# Side-chain replacements in a minibinder against a homeodomain-type protein

The starting design is an 88-residue minibinder that lies across the helices of a homeodomain phBC6A51-type domain-containing protein and pairs with a strand near its C-terminus. All effects on binding, like the structures themselves, are computed rather than measured.

Target sequence: MGKEKTTKTTLKKEQFLEALEKSMGIVSQATKKVGIDRTTPYRWAREDKEFKQKVEEIQNVVLDFAETKLYNLVDSGNPSATIFLLKTKGKHRGYVERQEIVGADGKDIDINIEVIHTNKD

Starting binder: SPNPLPIDFVIRLIGPKGEPEPEVEEPDPNFKDIYLLLQLARQALIEEGVDDVEKQVEIVRLAGEVMKSEVRKQGYNSINITLEYVKD

Co-folded model of the target and the binder:
């Protein structure tokens, strides 16, 4: 009885970890794919140190891919990527001025950003 | 020990047809790079402990700016990014 429940939960954790990797570390997309509550992986990470470690490993791999992508964009002369790099990783070097993006911004794309805190109660 | 999942993103793309943003079950391969750059923004927010909403928006906007050409190439007009703090 308890063995079956433990096995089912272990399968769901493995499915989530696979989905998390495919979702580039985006939890909400991974939980939707697996069919679990969006908050469940946070509970698992608090309760299960092996699961927490596997999540960290996935996040580190995702960050390695992301850095490679960013550096490739910078190397190819993408001005927005250069500003992003300086504003995030180069802040300790005193660079603070945002460059105006010319040519790359030839057509307007609206970027709308909302910050929310998830309330469960 | 640090929570490895304190911040999540919900991303919506708004097309020129005026249709509601499509519900996406998996990341669109053409937008994989926007998700990757958002992970760098997330890491920066965590490492610096940014709790100022205006600074949080600024960092996320920089990631969105990097991806404008790809979003435009795919025919979308807008990127809507929800930065969501998940209750621990």
């Amino acid at each position: 009885m308890g063995k079956e429940k433990t096995t089912k939960t272990t399968l769901k954790k493995e499915q989530f970890l696979e989905a998390l990797e495919k979702s580039m570390g985006i939890v909400s997309q991974a939980t939707k794919k697996v069919g679990i509550d969006r908050t469940t992986p946070y509970r698992w990470a608090r309760e299960d140190k092996e699961f927490k470690q596997k999540v960290e490993e996935i996040q580190n791999v995702v960050l390695d891919f992301a850095e490679t992508k960013l550096y490739n964009l910078v190397d190819s002369g993408n001005p927005s990527a250069t500003i992003f790099l300086l504003k995030t990783k180069g802040k300790h070097r005193g660079y603070v001025e945002r460059q105006e993006i010319v040519g790359a911004d030839g057509k307007d794309i609206d970027i709308n950003i909302e910050v929310i805190h998830t309330n469960k109660d | 020990s640090p929570n490895p999942l304190p911040i999540d993103f919900v991303i919506r793309l708004i097309g020129p047809k005026g249709e509601p943003e499509p519900e996406v079950e998996e990341p669109d391969p053409n937008f994989k790079d926007i998700y990757l750059l958002l992970q760098l923004a997330r890491q920066a927010l965590i490492e610096e402990g940014v709790d100022d909403v205006e600074k949080q928006v600024e960092i996320v906007r920089l990631a969105g700016e990097v991806m404008k050409s790809e979003v435009r190439k795919q025919g979308y007009n807008s990127i809507n990014i929800t930065l969501e703090y998940v209750k621990d």

The binder's first strand meets target Ile26, Val27 and Ser28, while its first helix covers a largely nonpolar surface that includes target Met24, Ala66, Leu70 and Phe84. Its second helix reaches both Phe84 and the target's terminal segment, where its second strand forms backbone hydrogen bonds from target Asp110 to Thr118.

Each variant is compared with the parent sequence, the best design at that point, and its replacements are kept only if computed binding goes up.

## Threonine at 8 and glutamate at 43

With threonine in place of Asp8 and glutamate in place of Gln43, computed binding goes down. The aspartate hydrogen-bonds to the backbone of target Val27 and Ser28 and to the serine side chain, whereas threonine makes no lasting contact. Position 43 rests against target Leu63 either way. The lost bonds are a plausible cause, although this variant cannot separate the two replacements.

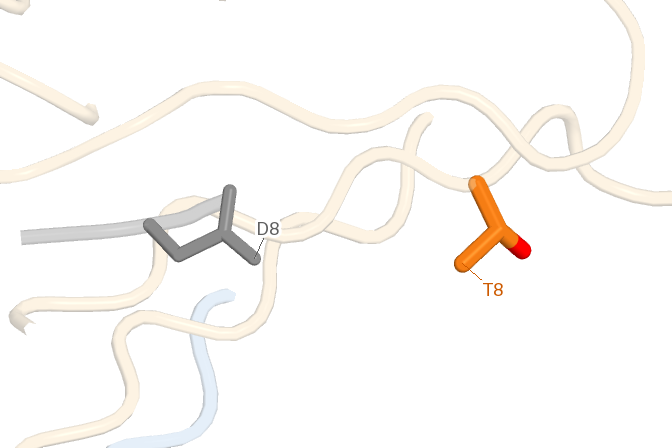
Threonine in place of Asp8, with the old binder laid onto the new pose and no target residue near enough to draw; close-ups show old side chains in gray, new ones in orange and target residues in blue. In every panel, a dashed line is a polar contact in that particular model; the text goes by what most predictions agree on, which may be fewer bonds.

## Isoleucine at 62 and valine at 81

Isoleucine in place of Leu62, together with valine in place of Ile81, lowers computed binding. Position 62, in the second helix, still touches target Phe84 and Lys87, and position 81 keeps its strand pairing with target Asn112 and Glu114. These unchanged contacts leave the decline unexplained.

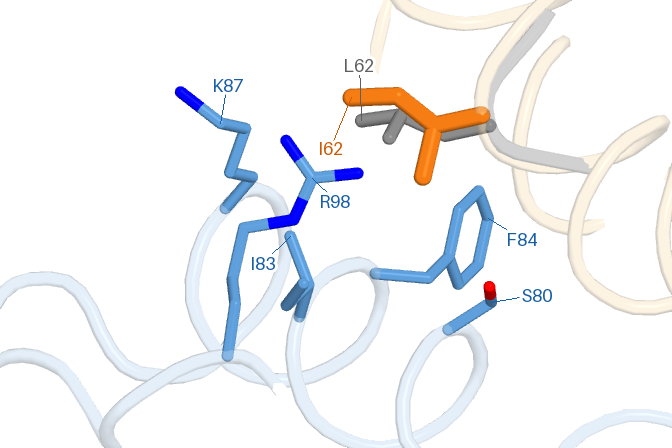
Isoleucine in place of Leu62, near target Ile83, Phe84 and Lys87.

## Lysine at 83

Lysine in place of Leu83 sends computed binding down. Both residues pair through the backbone with target Glu114 and Ile116 and lie against target Val115. The likely cost is a charge introduced where leucine offers the valine a wholly nonpolar neighbour.

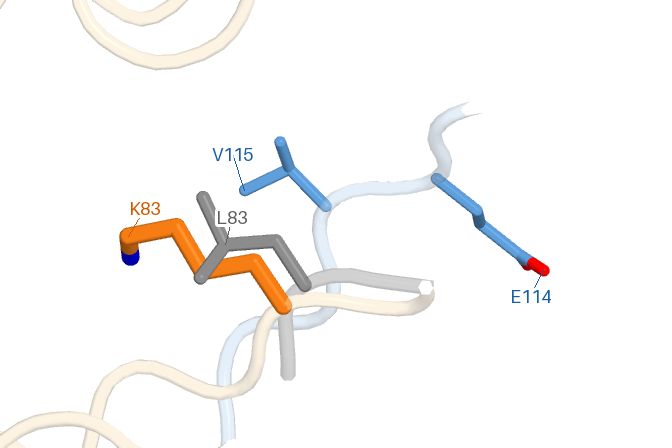
Lysine in place of Leu83, beside target Glu114 and Val115.

## Glutamate at 64 and lysine at 72

Glutamate in place of Gly64 and lysine in place of Arg72, both in the second helix, leave computed binding about level. The glutamate adds packing against target Ile111 and Ile113. The lysine still touches target Ile109 but lacks the arginine's salt bridge to target Asp105 and its hydrogen bond to the Lys107 backbone. Gain and loss may cancel.

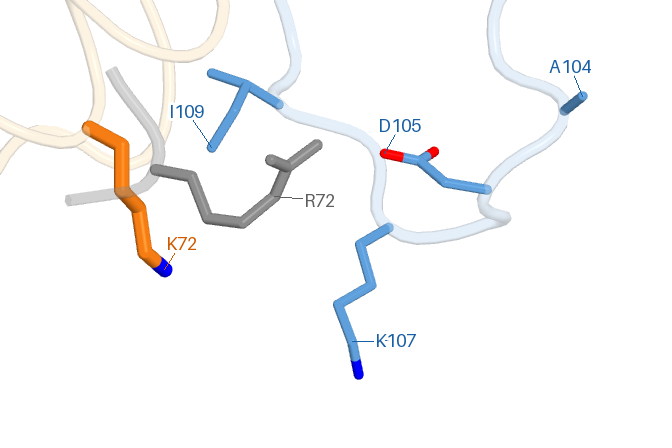
Lysine in place of Arg72, with target Asp105, Lys107 and Ile109.

## Isoleucine at 85

With isoleucine in place of Tyr85, computed binding goes up, and this variant becomes the parent sequence. The residue gives up contact with target Val115 but retains His117 and the backbone bonds to Ile116 and Thr118. Binder Lys87 now also pairs with target Thr118. Beta-branched side chains suit strands, so isoleucine may steady this end of the shared sheet.

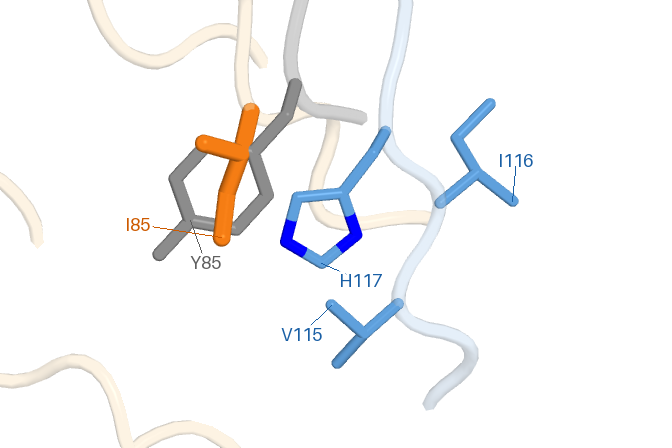
Isoleucine in place of Tyr85, alongside target Val115, Ile116 and His117.

## Leucine at 25

Leucine in place of Glu25 raises computed binding and is carried forward. The glutamate, in a binder loop, only grazes target Lys33, whereas leucine settles against target Lys32. The hydrocarbon stem of a lysine can serve as a nonpolar surface, which may account for the gain.

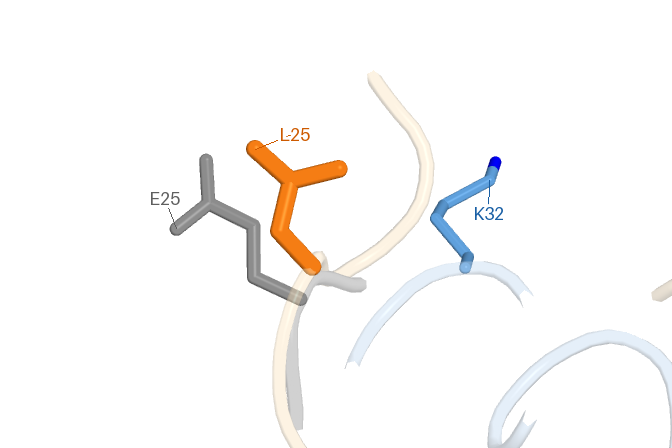
Leucine in place of Glu25, against target Lys32.

## Tyrosine at 24 and lysine at 60

When tyrosine is used in place of Val24 and lysine in place of Val60, computed binding drops sharply. Valine 24 scarcely reaches target Gln29, while the tyrosine lies against target Lys32 and Lys33. Lysine 60 keeps the contact with target Ile113, bonds to its backbone and reaches Val115. A charge among these nonpolar residues could outweigh the new contacts, but neither replacement is tested alone.

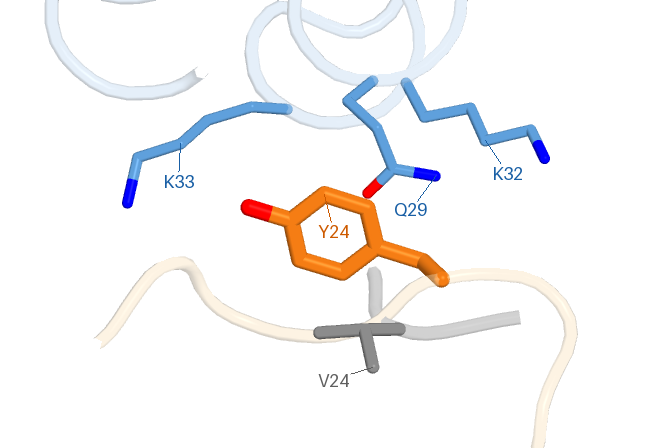
Tyrosine in place of Val24, near target Gln29, Lys32 and Lys33.

## Arginine at 68

Arginine in place of Lys68 makes little difference to computed binding. It preserves the hydrogen bond to the target Ile109 backbone and the packing on Ile109 and Ile111, and adds a bond to the backbone of target Gly106. That extra reach into a loop apparently brings no net benefit.

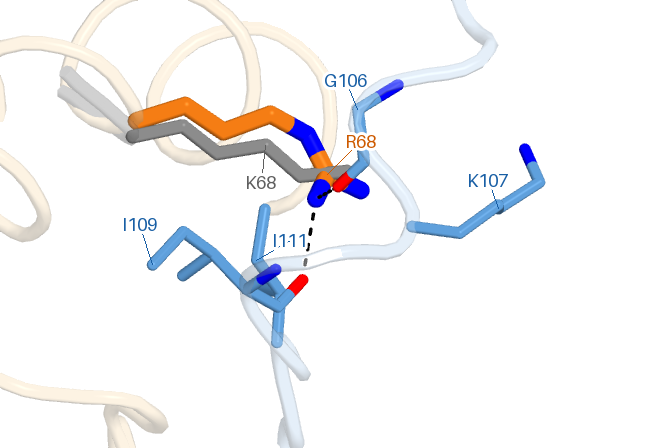
Arginine in place of Lys68, with target Gly106, Ile109 and Ile111.

## Glutamine at 61

For glutamine in place of Arg61, computed binding goes down. The arginine reaches from the second helix to bond with the backbone of target Ile111 while lying along Ile113. Glutamine touches both isoleucines but misses the bond, suggesting that this site rewards a longer hydrogen-bond donor.

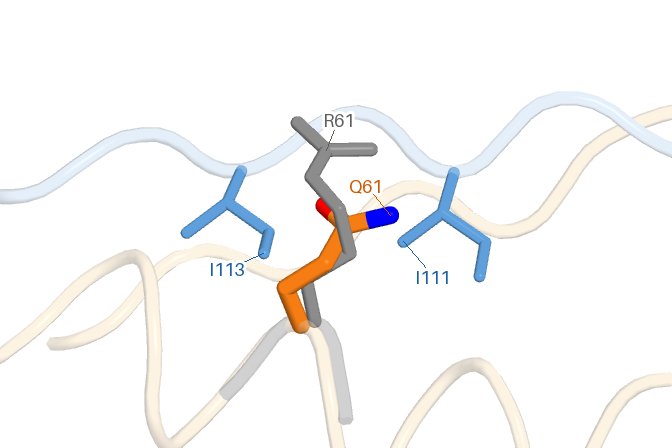
Glutamine in place of Arg61, beside target Ile111 and Ile113.

## Valine at 22 and glutamate at 25

Valine in place of Pro22, combined with glutamate in place of Leu25, takes computed binding up and gives a new parent sequence. The restored glutamate now both packs against target Lys32 and forms a salt bridge with it, a bridge previously made by binder Glu23. Position 22 has no persistent target contact before or after, yet it is the sole difference from the earlier parent carrying Ile85 and Glu25. Removing the proline may therefore let the loop sit more favourably.

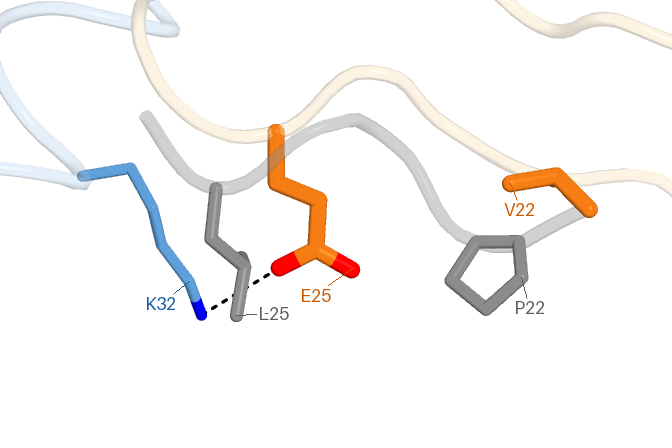
Valine in place of Pro22 and glutamate in place of Leu25, with target Lys32.

## Glutamine at 68

With glutamine in place of Lys68, computed binding holds roughly steady. The salt bridge that lysine makes to target Asp108 in this parent disappears, but the bond to the Ile109 backbone and the packing on Ile109 and Ile111 survive. Those contacts, shared by lysine, arginine and glutamine, seem to matter more than charge.

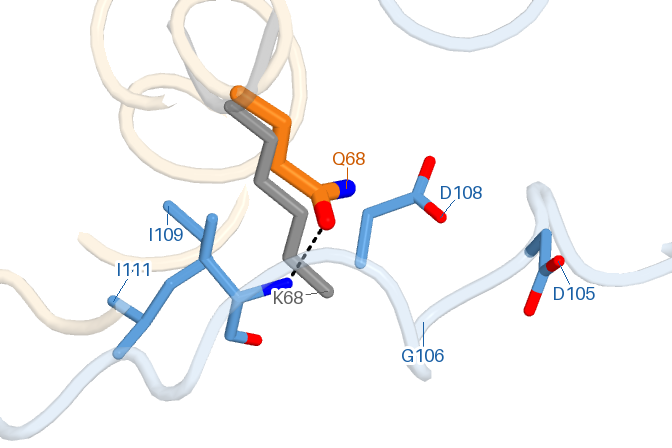
Glutamine in place of Lys68, near target Asp108, Ile109 and Ile111.

## Histidine at 66 and serine at 80

Histidine in place of Val66 and serine in place of Asn80 bring computed binding far down. The valine fits against the small target residues Ser80 and Ala81, whereas the bulkier histidine meets target Leu73 instead. In the second strand, serine loses the asparagine's hydrogen bond to target Asn112. Either loss could contribute.

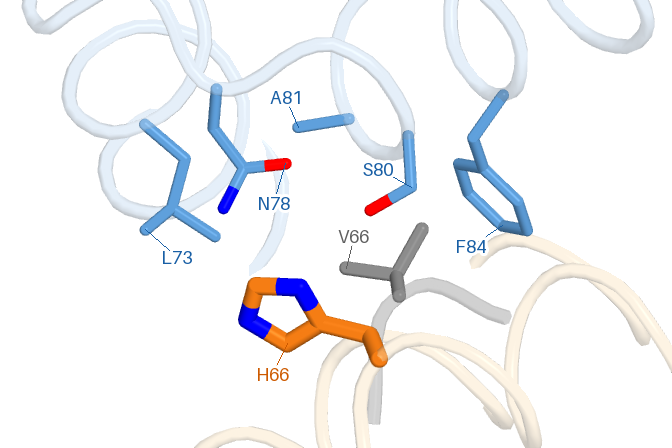
Histidine in place of Val66, among target Leu73, Ser80, Ala81 and Phe84.

## Threonine at 8

Threonine in place of Asp8, this time alone, causes a large fall in computed binding. The hydrogen bonds to target Val27 and Ser28 again vanish, and the binder's N-terminus also loses bonds to target Tyr42 and Lys52. A carboxylate can accept several hydrogen bonds at once, an anchoring role that threonine's hydroxyl appears unable to fill.

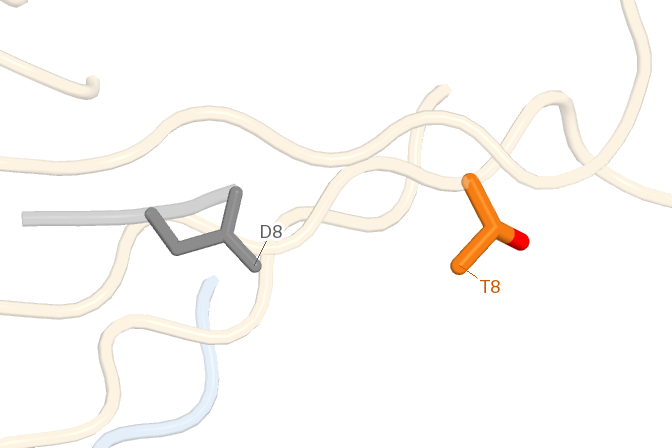
Threonine in place of Asp8, with the old binder laid onto the new pose and no target residue near enough to draw.

## Isoleucine at 39

With isoleucine in place of Gln39, computed binding goes down steeply. From the first helix, glutamine bonds to the backbone of target Met24 and touches Gly25 and Val62. Isoleucine packs against target Met24, Val62 and Leu63 but cannot make that bond, probably leaving a backbone group without its polar partner.

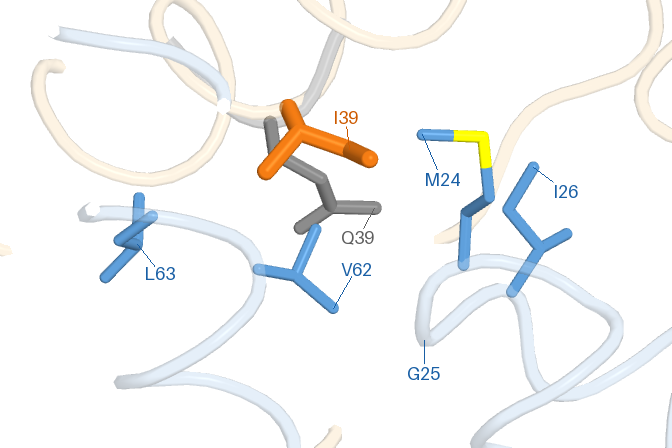
Isoleucine in place of Gln39, with target Met24, Gly25, Val62 and Leu63.

## Methionine at 40

Methionine in place of Leu40 leaves computed binding essentially unchanged. Both side chains extend from the first helix to target Ala66, Glu67, Leu70 and Phe84. This largely nonpolar site seems to accept either shape at a similar volume.

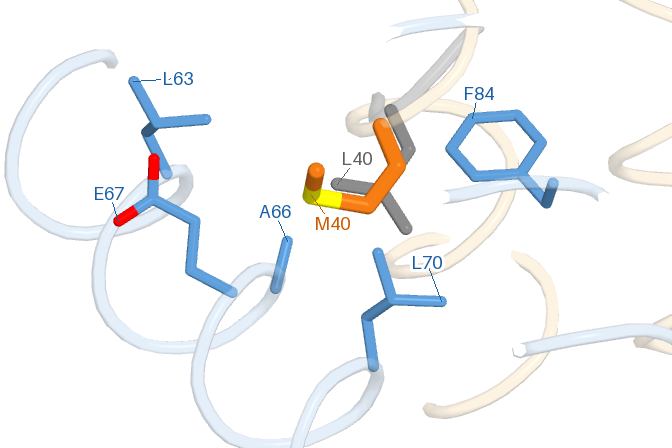
Methionine in place of Leu40, against target Ala66, Glu67, Leu70 and Phe84.

## Lysine at 58 and arginine at 65

Lysine in place of Glu58, paired with arginine in place of Glu65, lowers computed binding greatly. Position 58 loses its salt bridge to target Lys87 and finds no other stable partner, while position 65 still touches target Ile111. Repulsion between the lysines is a reasonable explanation, although both charge reversals in the second helix may play a part.

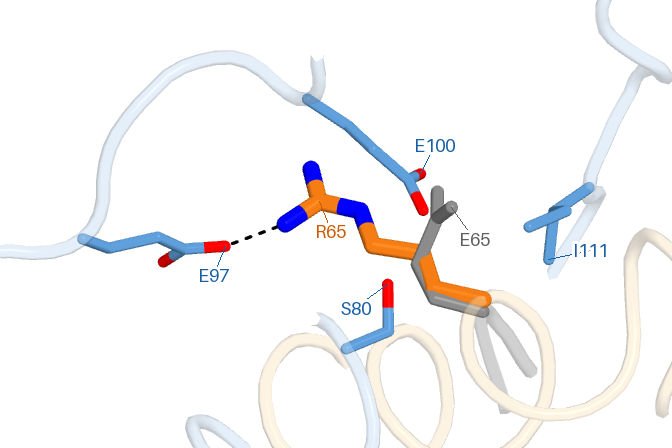
Arginine in place of Glu65, with target Ser80, Glu97, Glu100 and Ile111.

## Isoleucine at 76

With isoleucine in place of Tyr76, computed binding falls a long way. Either residue merely brushes target Ile109, so direct contacts do not explain the result. The tyrosine may instead support the binder's own loop leading into the second strand.

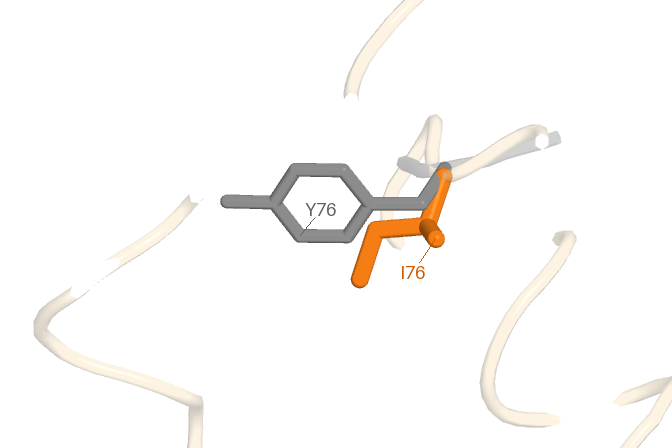
Isoleucine in place of Tyr76, with no target residue near enough to draw.

## Phenylalanine at 41

Phenylalanine in place of Ala41 drives computed binding far down. The ring packs against target Phe84, which alanine hardly reaches, but binder Val53 and Val57 lose contact with target Val115 and Ile113. The added bulk in the first helix may disturb the seating of the second.

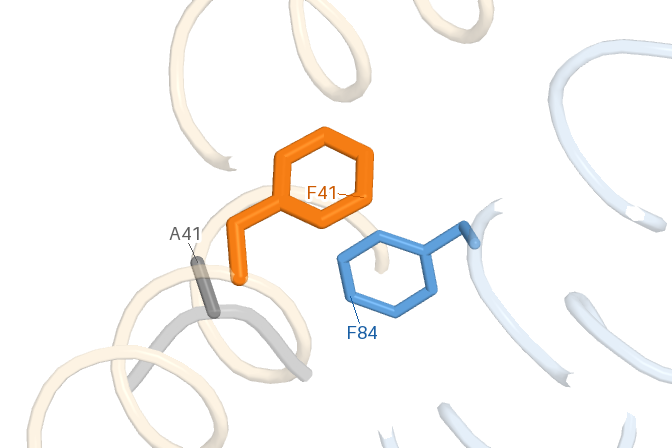
Phenylalanine in place of Ala41, beside target Phe84.

## The resulting design and the target's preferences

The best design carries valine in place of Pro22 and isoleucine in place of Tyr85. Its computed binding is far above that of the starting design, and its interface is predicted with confidence.

Final binder: SPNPLPIDFVIRLIGPKGEPEVEVEEPDPNFKDIYLLLQLARQALIEEGVDDVEKQVEIVRLAGEVMKSEVRKQGYNSINITLEIVKD

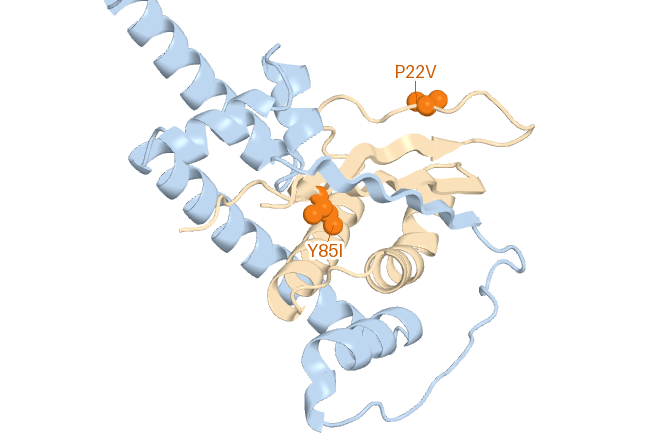
The whole final complex, with the target in pale blue, the binder in pale orange and side chains that differ from the start as orange spheres.

The predictions favor a binder that pairs with the target's terminal strand while covering its helices. Along that strand they prefer nonpolar leucine at binder position 83 and isoleucine at 85. On the helical face, position 40 takes leucine or methionine, and position 41 does better small. Valine is preferred to proline at loop position 22, and the neighbouring position 25 can engage target Lys32 through either leucine or glutamate.

The clearest polar preferences involve the target backbone: binder Asp8 at Val27 and Ser28, Gln39 at Met24, and Arg61 at Ile111. Position 68 needs no particular charge among the long hydrogen-bond donors tried. Paired replacements suggest, less firmly, keeping compact valines at 60 and 66, an acid at 58 opposite target Lys87, and Asn80 opposite target Asn112.

The predictions argue against giving up those backbone bonds for extra packing, placing charges beside target Val115, and crowding target Phe84. They also favor retaining binder Tyr76, which shows that a residue with little target contact is not necessarily free to change.